# Editing a nanobody against a BolA-like protein

The target was a BolA-like protein from Pezizomycotina.

Target sequence: MSASSGVTPESLKALLEEKVGAVHVEIADLSGGCGQMFEAVIVSQQFEKKTTLARHRLVNAALKEQIAAIHAWTPKCHTPEEWEKKKAQA

Starting nanobody: QVQLQESGGGLVQPGGSLRLSCAASGSISSFSTMGWYRQDPGKGRELVALIYRGGYKLYAGSVKGRFTISRDNAKNTVYLEMSSLKPEDTAVYYCNAWSSDRIGNSEDFWGQGTQVTVSS

Backbone model:
Amino acid sequence: MSASSGVTPESLKALLEEKVGAVHVEIADLSGGCGQMFEAVIVSQQFEKKTTLARHRLVNAALKEQIAAIHAWTPKCHTPEEWEKKKAQA
Amino acid sequence: QVQLQESGGGLVQPGGSLRLSCAASGSISSFSTMGWYRQDPGKGRELVALIYRGGYKLYAGSVKGRFTISRDNAKNTVYLEMSSLKPEDTAVYYCNAWSSDRIGNSEDFWGQGTQVTVSS
Repeated sequence: MSASSGVTPESLKALLEEKVGAVHVEIADLSGGCGQMFEAVIVSQQFEKKTTLARHRLVNAALKEQIAAIHAWTPKCHTPEEWEKKKAQA
Repeated sequence: QVQLQESGGGLVQPGGSLRLSCAASGSISSFSTMGWYRQDPGKGRELVALIYRGGYKLYAGSVKGRFTISRDNAKNTVYLEMSSLKPEDTAVYYCNAWSSDRIGNSEDFWGQGTQVTVSS
């Protein structure tokens, strides 16, 4: 069993809401609850008119300390408009 | 089990106003979004307006400035204030509520629809 990072889905969601203006967040712990590998869907208007790289930089700056404490972090960043189109195609 | 009940549709003249309401009842009391779609016969449903739990609002371009969405989270109710109505707003309006758990399991709920007709 891997050592826990102390980072939780709840703490990540709160920071994304506060620092990134996220209106919707989904987070999965891919490390079996050890808090070492996360995949996230992040929906925010702050991603408007930004490239994927710029969106990732915005998120990673906001979560710098948390990302440094974990093994892997995979964000999927959408504007609200993009997210609603993605939901309609599912 | 969730049920959505729409009210407030009807017939109005161009330039008129209507207020749609939709109350959600059942086992889910917190939805990530609530909103309104509309549909003409033989066409797909078109997004009109959505409101996120935190208050962020999203509108179709054709209704911006004329329609206002709001929600009362305590009552699990969403409202659509429609003003400056045009004949092209004629459609069946469907209430939608969408819930998602933390890991992305999601579920859509739909009302039965309420007819809005704008005609002189």

Every structure and outcome I describe was computed rather than measured, and real binding may differ.

## Tyr56Leu/Leu58Asp/Arg102Met

In this model, Tyr56Leu/Leu58Asp/Arg102Met appeared to leave the starting nanobody far worse at binding. In its CDR2 loop, Tyr56 had rested against the target's Val23, Gln45 and Pro80, and Leu58 against target Glu81. In CDR3, Arg102 had hydrogen-bonded to target Ile27. The variant could not be placed reliably, so I could only infer the cause: perhaps the lost ring, or a negative charge introduced beside a glutamate.

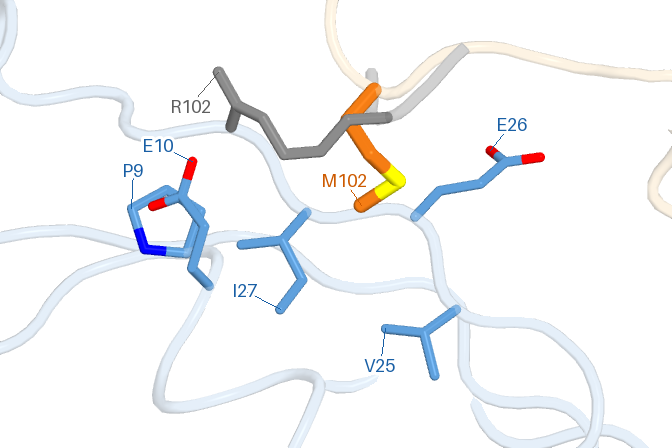
Arg102Met overlaid on the earlier pose near target Pro9 and Ile27, with the old side chain gray, the new one orange and target residues blue. The close-ups each come from a single predicted structure, whose polar contacts are dashed; the text counts only contacts that most of the models share.

## Tyr56Ser/Ser100Ala/Gly104Val

When Tyr56Ser/Ser100Ala/Gly104Val was introduced, binding was predicted to weaken greatly. No dependable arrangement emerged. The binder's Ser100 and Gly104 had only grazed the target around Glu26, whereas its Tyr56 had covered target Val23 and Pro80. Serine was probably too small to shield those nonpolar side chains, though the CDR3 edits could also have hurt.

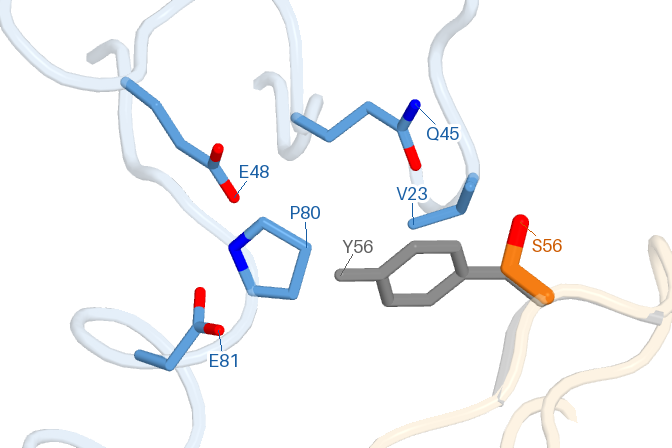
Tyr56Ser overlaid on the earlier pose, beside target Val23, Gln45 and Pro80.

## Tyr52Met/Ile103Asn

My reading of the prediction was that Tyr52Met/Ile103Asn weakened binding severely. The binder's Tyr52 had lain against target Val23 and Pro80 while hydrogen-bonding to Glu84; its Ile103 had made only glancing contact. Methionine offered neither a flat ring nor a hydroxyl, which may explain why this variant found no convincing position.

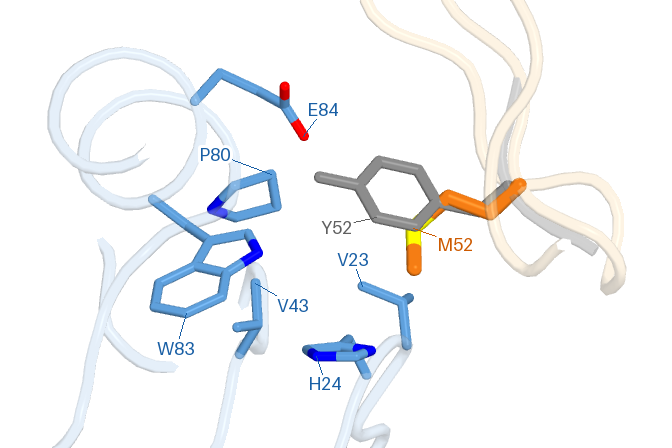
Tyr52Met superimposed on the earlier pose, among target Val23, Pro80 and Glu84.

## Leu50Ile/Tyr56His

Owing to Leu50Ile/Tyr56His, the modelled complex weakened sharply, and its geometry became uncertain. Notice how mild both edits looked. Yet isoleucine moved the branch point of a side chain that had touched target Glu84, and histidine offered target Val23 and Pro80 a smaller, more polar ring. Either could have spoiled the fit.

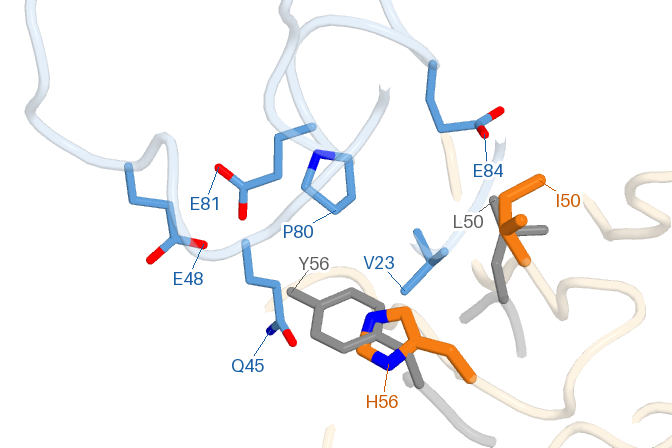
Tyr56His and Leu50Ile with target Val23, Gln45, Pro80 and Glu84.

## Tyr52His/Tyr56Lys/Arg102Leu

In this model, Tyr52His/Tyr56Lys/Arg102Leu appeared to make a much poorer binder, with no trustworthy placement. Both binder tyrosines that had covered target Val23 and Pro80 were gone, and I suspected that histidine and charged lysine suited that greasy patch badly. Leucine also gave up arginine's side-chain hydrogen bond to the backbone of target Ile27. The starting design remained the current lead.

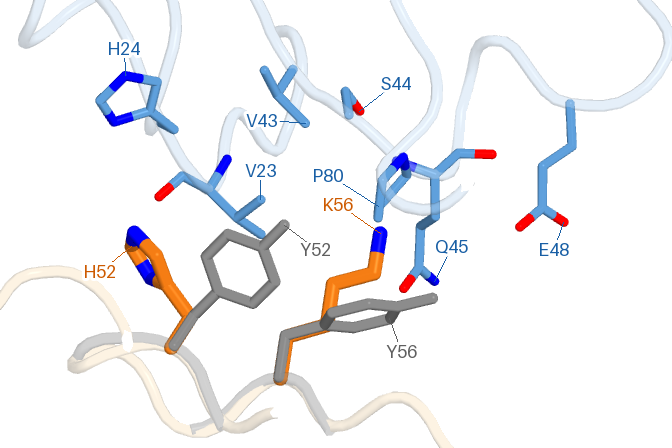
Tyr52His and Tyr56Lys overlaid on the earlier pose, near target Val23, Gln45 and Pro80.

## Gly54Thr/Arg102Met

When Gly54Thr/Arg102Met was introduced, binding was predicted to improve, and this variant became the current lead. The binder's Gly54 had made no lasting contact, but threonine reached target Val23. Met102 lost arginine's side-chain hydrogen bond, kept the backbone pairing with target Ile27, and extended its contacts from target Pro9 to Glu10 and Lys13. Both edits added packing, so I could credit neither alone.

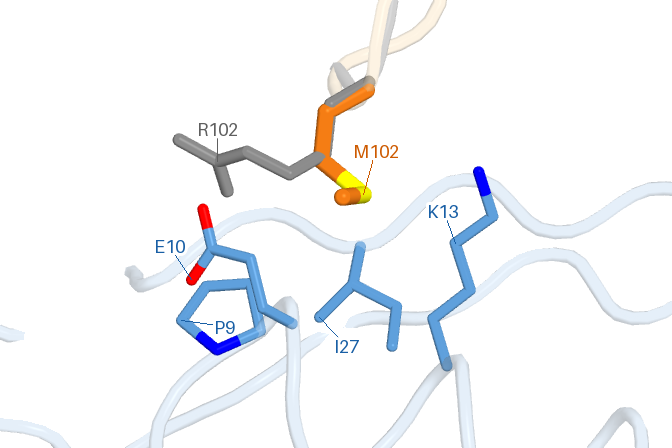
Arg102Met with target Pro9, Glu10, Lys13 and Ile27.

## Tyr56Asp/Leu58Val

My expectation from the model was that Tyr56Asp/Leu58Val made binding far weaker than the current lead's. The variant had no well-defined place on the target. Aspartate would have been costly to strip of water against target Val23 and Pro80, and the shorter valine may have fallen short of target Glu81.

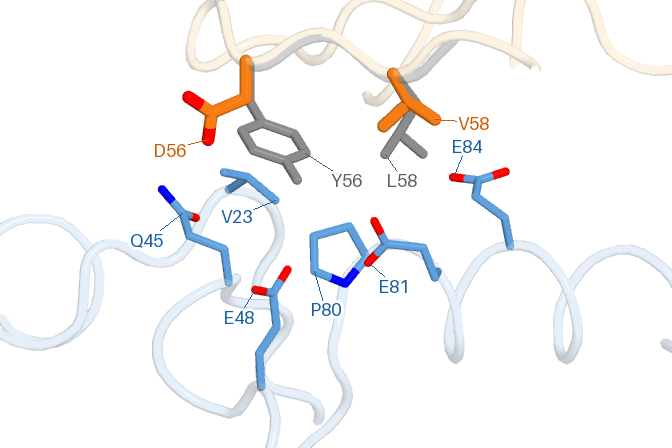
Tyr56Asp and Leu58Val set on the earlier pose, beside target Val23, Pro80 and Glu81.

## Tyr56Phe/Gly104Trp

Owing to Tyr56Phe/Gly104Trp, the predicted complex weakened greatly. Here the new contacts could be read. Phe56 retained tyrosine's contacts with target Val23, Gln45 and Pro80. Trp104 reached target Ala28 and Leu30, while the binder's Met102 lost target Lys13. I leaned toward blaming the bulky tryptophan, since CDR3 may have needed glycine's flexibility, but this variant did not separate the edits.

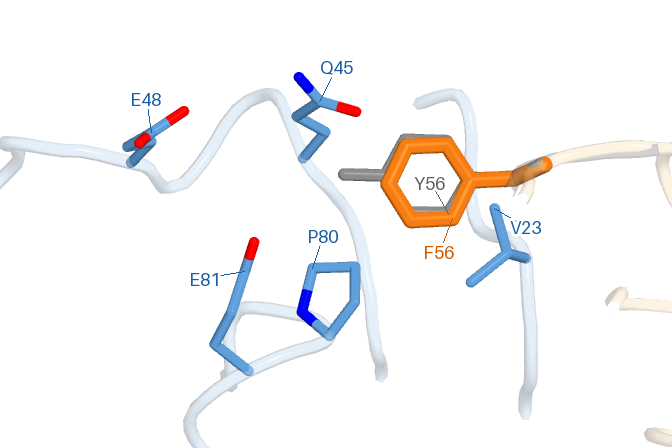
Tyr56Phe with target Val23, Gln45 and Pro80.

## Leu50Arg/Thr54Trp

In this model, Leu50Arg/Thr54Trp appeared to leave the nanobody much worse at binding, and where it sat was unclear. Leu50 had leaned on target Glu84, and Thr54 on target Val23. Arginine might have paired with that glutamate, but both replacements were considerably larger, so crowding was a plausible explanation.

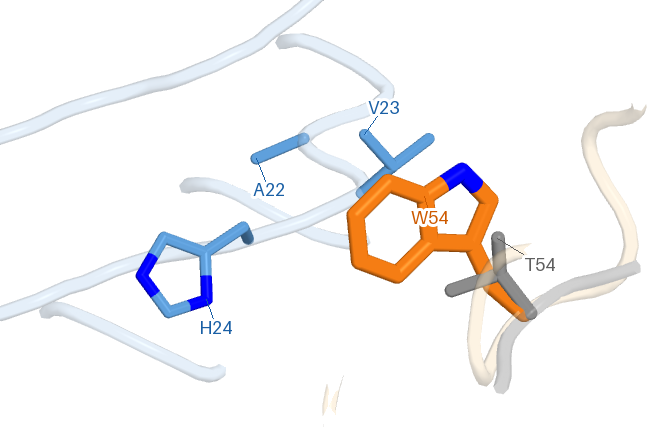
Thr54Trp overlaid on the earlier pose, near target Ala22, Val23 and His24.

## Ser32Tyr/Thr33Trp/Ser100Asn

With Ser32Tyr/Thr33Trp/Ser100Asn in the binder, predicted binding fell steeply. In CDR1, Ser32 had brushed target His24, and Thr33 had brushed target Glu84 and Lys87; in CDR3, Ser100 had skimmed target His24 and Glu26. Enlarging them together produced no credible complex. Light contact, I inferred, had not meant spare room.

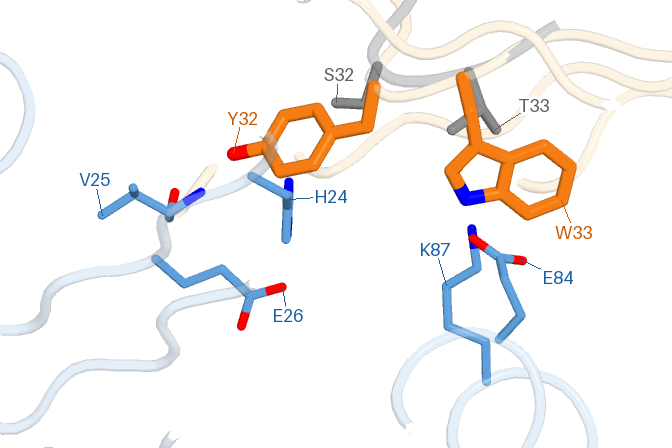
Ser32Tyr and Thr33Trp superimposed on the earlier pose, near target His24, Glu84 and Lys87.

## Thr54Val/Trp98Phe

My reading of the model was that Thr54Val/Trp98Phe strengthened binding, and it became the current lead. Val54 still touched target Val23. In CDR3, Phe98 kept target Lys87 but released His24.

The interesting changes lay elsewhere. The binder's Thr33 gained a hydrogen bond to target Lys87, and its Tyr52 traded target Pro80 for His24. Its Met102 left target Pro9 and Glu10 and gained a backbone hydrogen bond to Glu26. The smaller ring may have let the interface resettle, although valine's share was unknown.

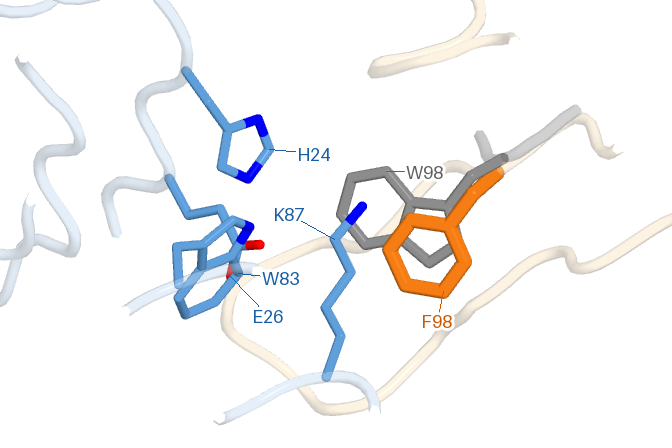
Trp98Phe with target His24, Glu26, Trp83 and Lys87.

## Leu50Phe/Tyr52Asp/Ser100Leu

Owing to Leu50Phe/Tyr52Asp/Ser100Leu, the computed complex weakened drastically and lost any definite arrangement. In the current lead, Tyr52 hydrogen-bonded to target Glu84, and Ser100 to target Glu26. The variant removed both hydroxyls. It also brought a negative charge and a bulkier residue 50 toward target Glu84, probably adding repulsion and crowding.

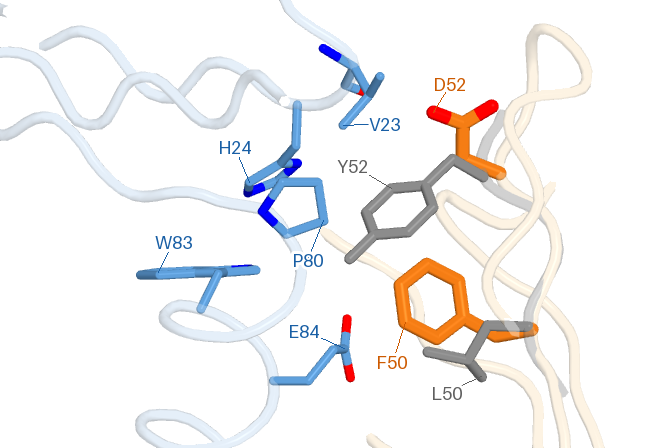
Tyr52Asp and Leu50Phe overlaid on the earlier pose, near target Val23, His24 and Glu84.

## Asp101Thr/Met102Leu

In this model, Asp101Thr/Met102Leu appeared to leave the nanobody about as good at binding as before. Thr101, like aspartate, hardly met target Glu26. Leu102 reproduced methionine's backbone hydrogen bond and its packing across the target's strands, from Glu26 to Ala28 and Glu39 to Val41, suggesting that either nonpolar chain fitted. The binder's Tyr56 gained a hydrogen bond to target Gln45, and its Ile103 met target Ala28, without evident net benefit. Neither edit was carried forward.

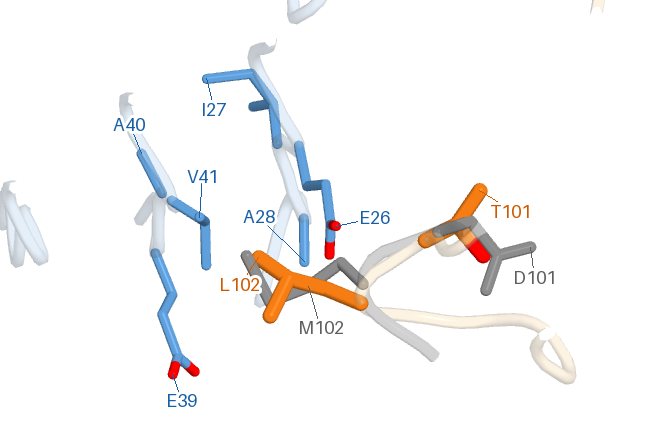
Met102Leu and Asp101Thr with target Glu26, Ala28, Glu39 and Val41.

## Val54Arg/Phe98Tyr

When Val54Arg/Phe98Tyr was introduced, binding was expected to weaken greatly. Arg54 left target Val23 for a salt bridge with Glu17, while Tyr98 stayed against target Lys87. The binder's Thr33 lost its hydrogen bond to that lysine, and its Met102 lost target Glu26, touching Pro9 and Lys13 instead. The new salt bridge apparently could not pay for the disruption.

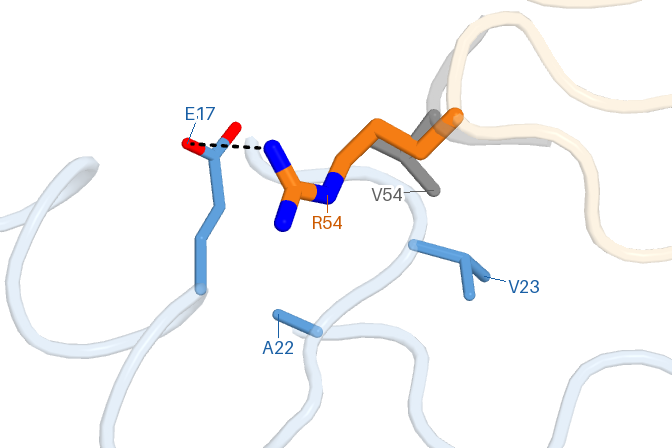
Val54Arg with target Glu17, Ala22 and Val23.

## Met34Ile/Val54Thr/Tyr56Phe

My expectation from the prediction was that Met34Ile/Val54Thr/Tyr56Phe strengthened binding, and it became the current lead. Thr54 kept target Val23, and Phe56 kept target Val23, Gln45 and Pro80, so the hydroxyl at 56 seemed dispensable. The binder's Tyr52 regained target Pro80. Residue 34, in CDR1, had no persistent target contact before or after, so any effect there was presumably indirect. The contacts did not reveal which edit helped.

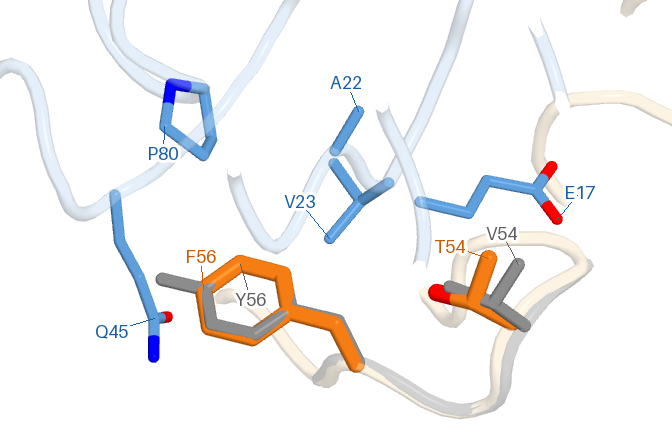
Tyr56Phe and Val54Thr with target Val23, Gln45 and Pro80.

## Arg53Ser/Ser100Pro

Owing to Arg53Ser/Ser100Pro, the modelled complex weakened severely, leaving the binder's position in doubt. Its Arg53 had formed a salt bridge with target Glu17, despite the nearby positive charge of target Lys13. Serine could not replace that bridge. Proline removed the hydroxyl available to target Glu26 and may also have distorted CDR3.

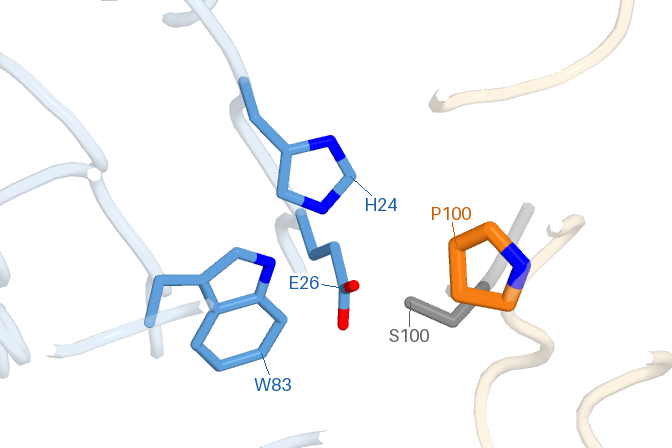
Ser100Pro with target His24, Glu26 and Trp83.

## Leu50Met/Leu58Asp

In this model, Leu50Met/Leu58Asp appeared to leave the nanobody far worse at binding, without a reliable fit. Leu50 had touched target Glu84, and Leu58 had by now settled against target Pro80. Aspartate probably clashed electrically with that acidic helix, though methionine's different shape could have contributed.

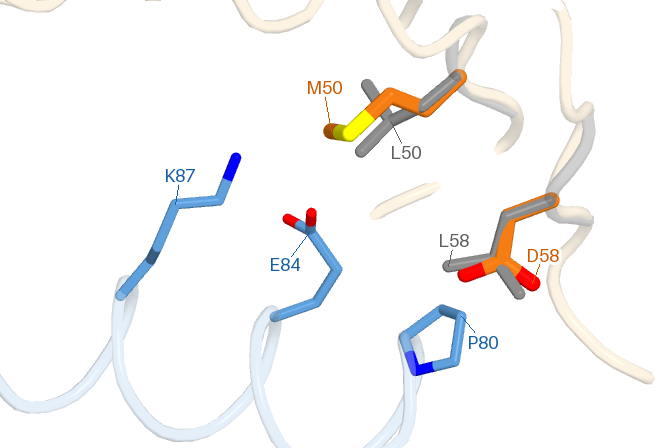
Leu58Asp and Leu50Met overlaid on the earlier pose, near target Pro80, Glu84 and Lys87.

## Met34Ile/Gly54Thr/Tyr56Phe/Trp98Phe/Arg102Met

These edits together defined the best design overall, which was predicted to bind far better than the starting nanobody, with a confidently modelled interface.

Final sequence: QVQLQESGGGLVQPGGSLRLSCAASGSISSFSTIGWYRQDPGKGRELVALIYRTGFKLYAGSVKGRFTISRDNAKNTVYLEMSSLKPEDTAVYYCNAFSSDMIGNSEDFWGQGTQVTVSS

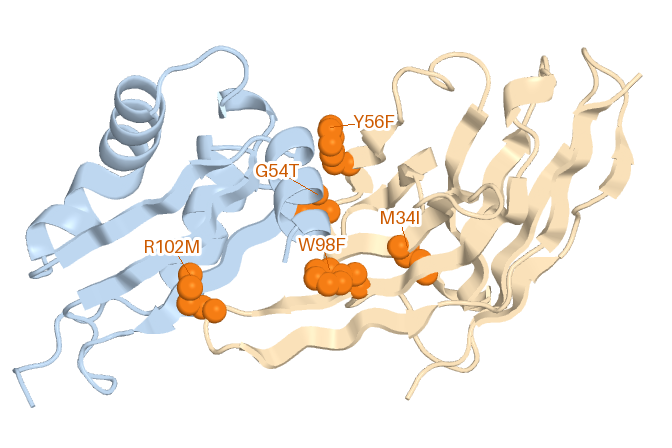
The final complex, with the target pale blue, the binder pale orange and side chains that differ from the start as orange spheres.

So what did this target want? The predictions favored a largely nonpolar CDR2 surface over target Val23 and Pro80. On the binder, that meant a six-membered aromatic ring at 56, a compact threonine or valine at 54, and Tyr52, whose hydroxyl also reached target Glu84. Binder leucines at 47, 50 and 58 lined the target's helix at Pro80 and Glu84.

In CDR3, they favored phenylalanine at 98 against target Lys87, and methionine or leucine at 102 across the target's strands. Polar links completed the interface: binder Thr33 to target Lys87, binder Arg53 to target Glu17, and binder Ser100 to target Glu26.

The predictions disfavored binders with small or strongly polar replacements at 56, aspartate at 52 or 58, bulky residues at 33, 50, 54 or 104, or edits that removed those polar links. Because every variant combined edits, each preference for a single position remained an inference.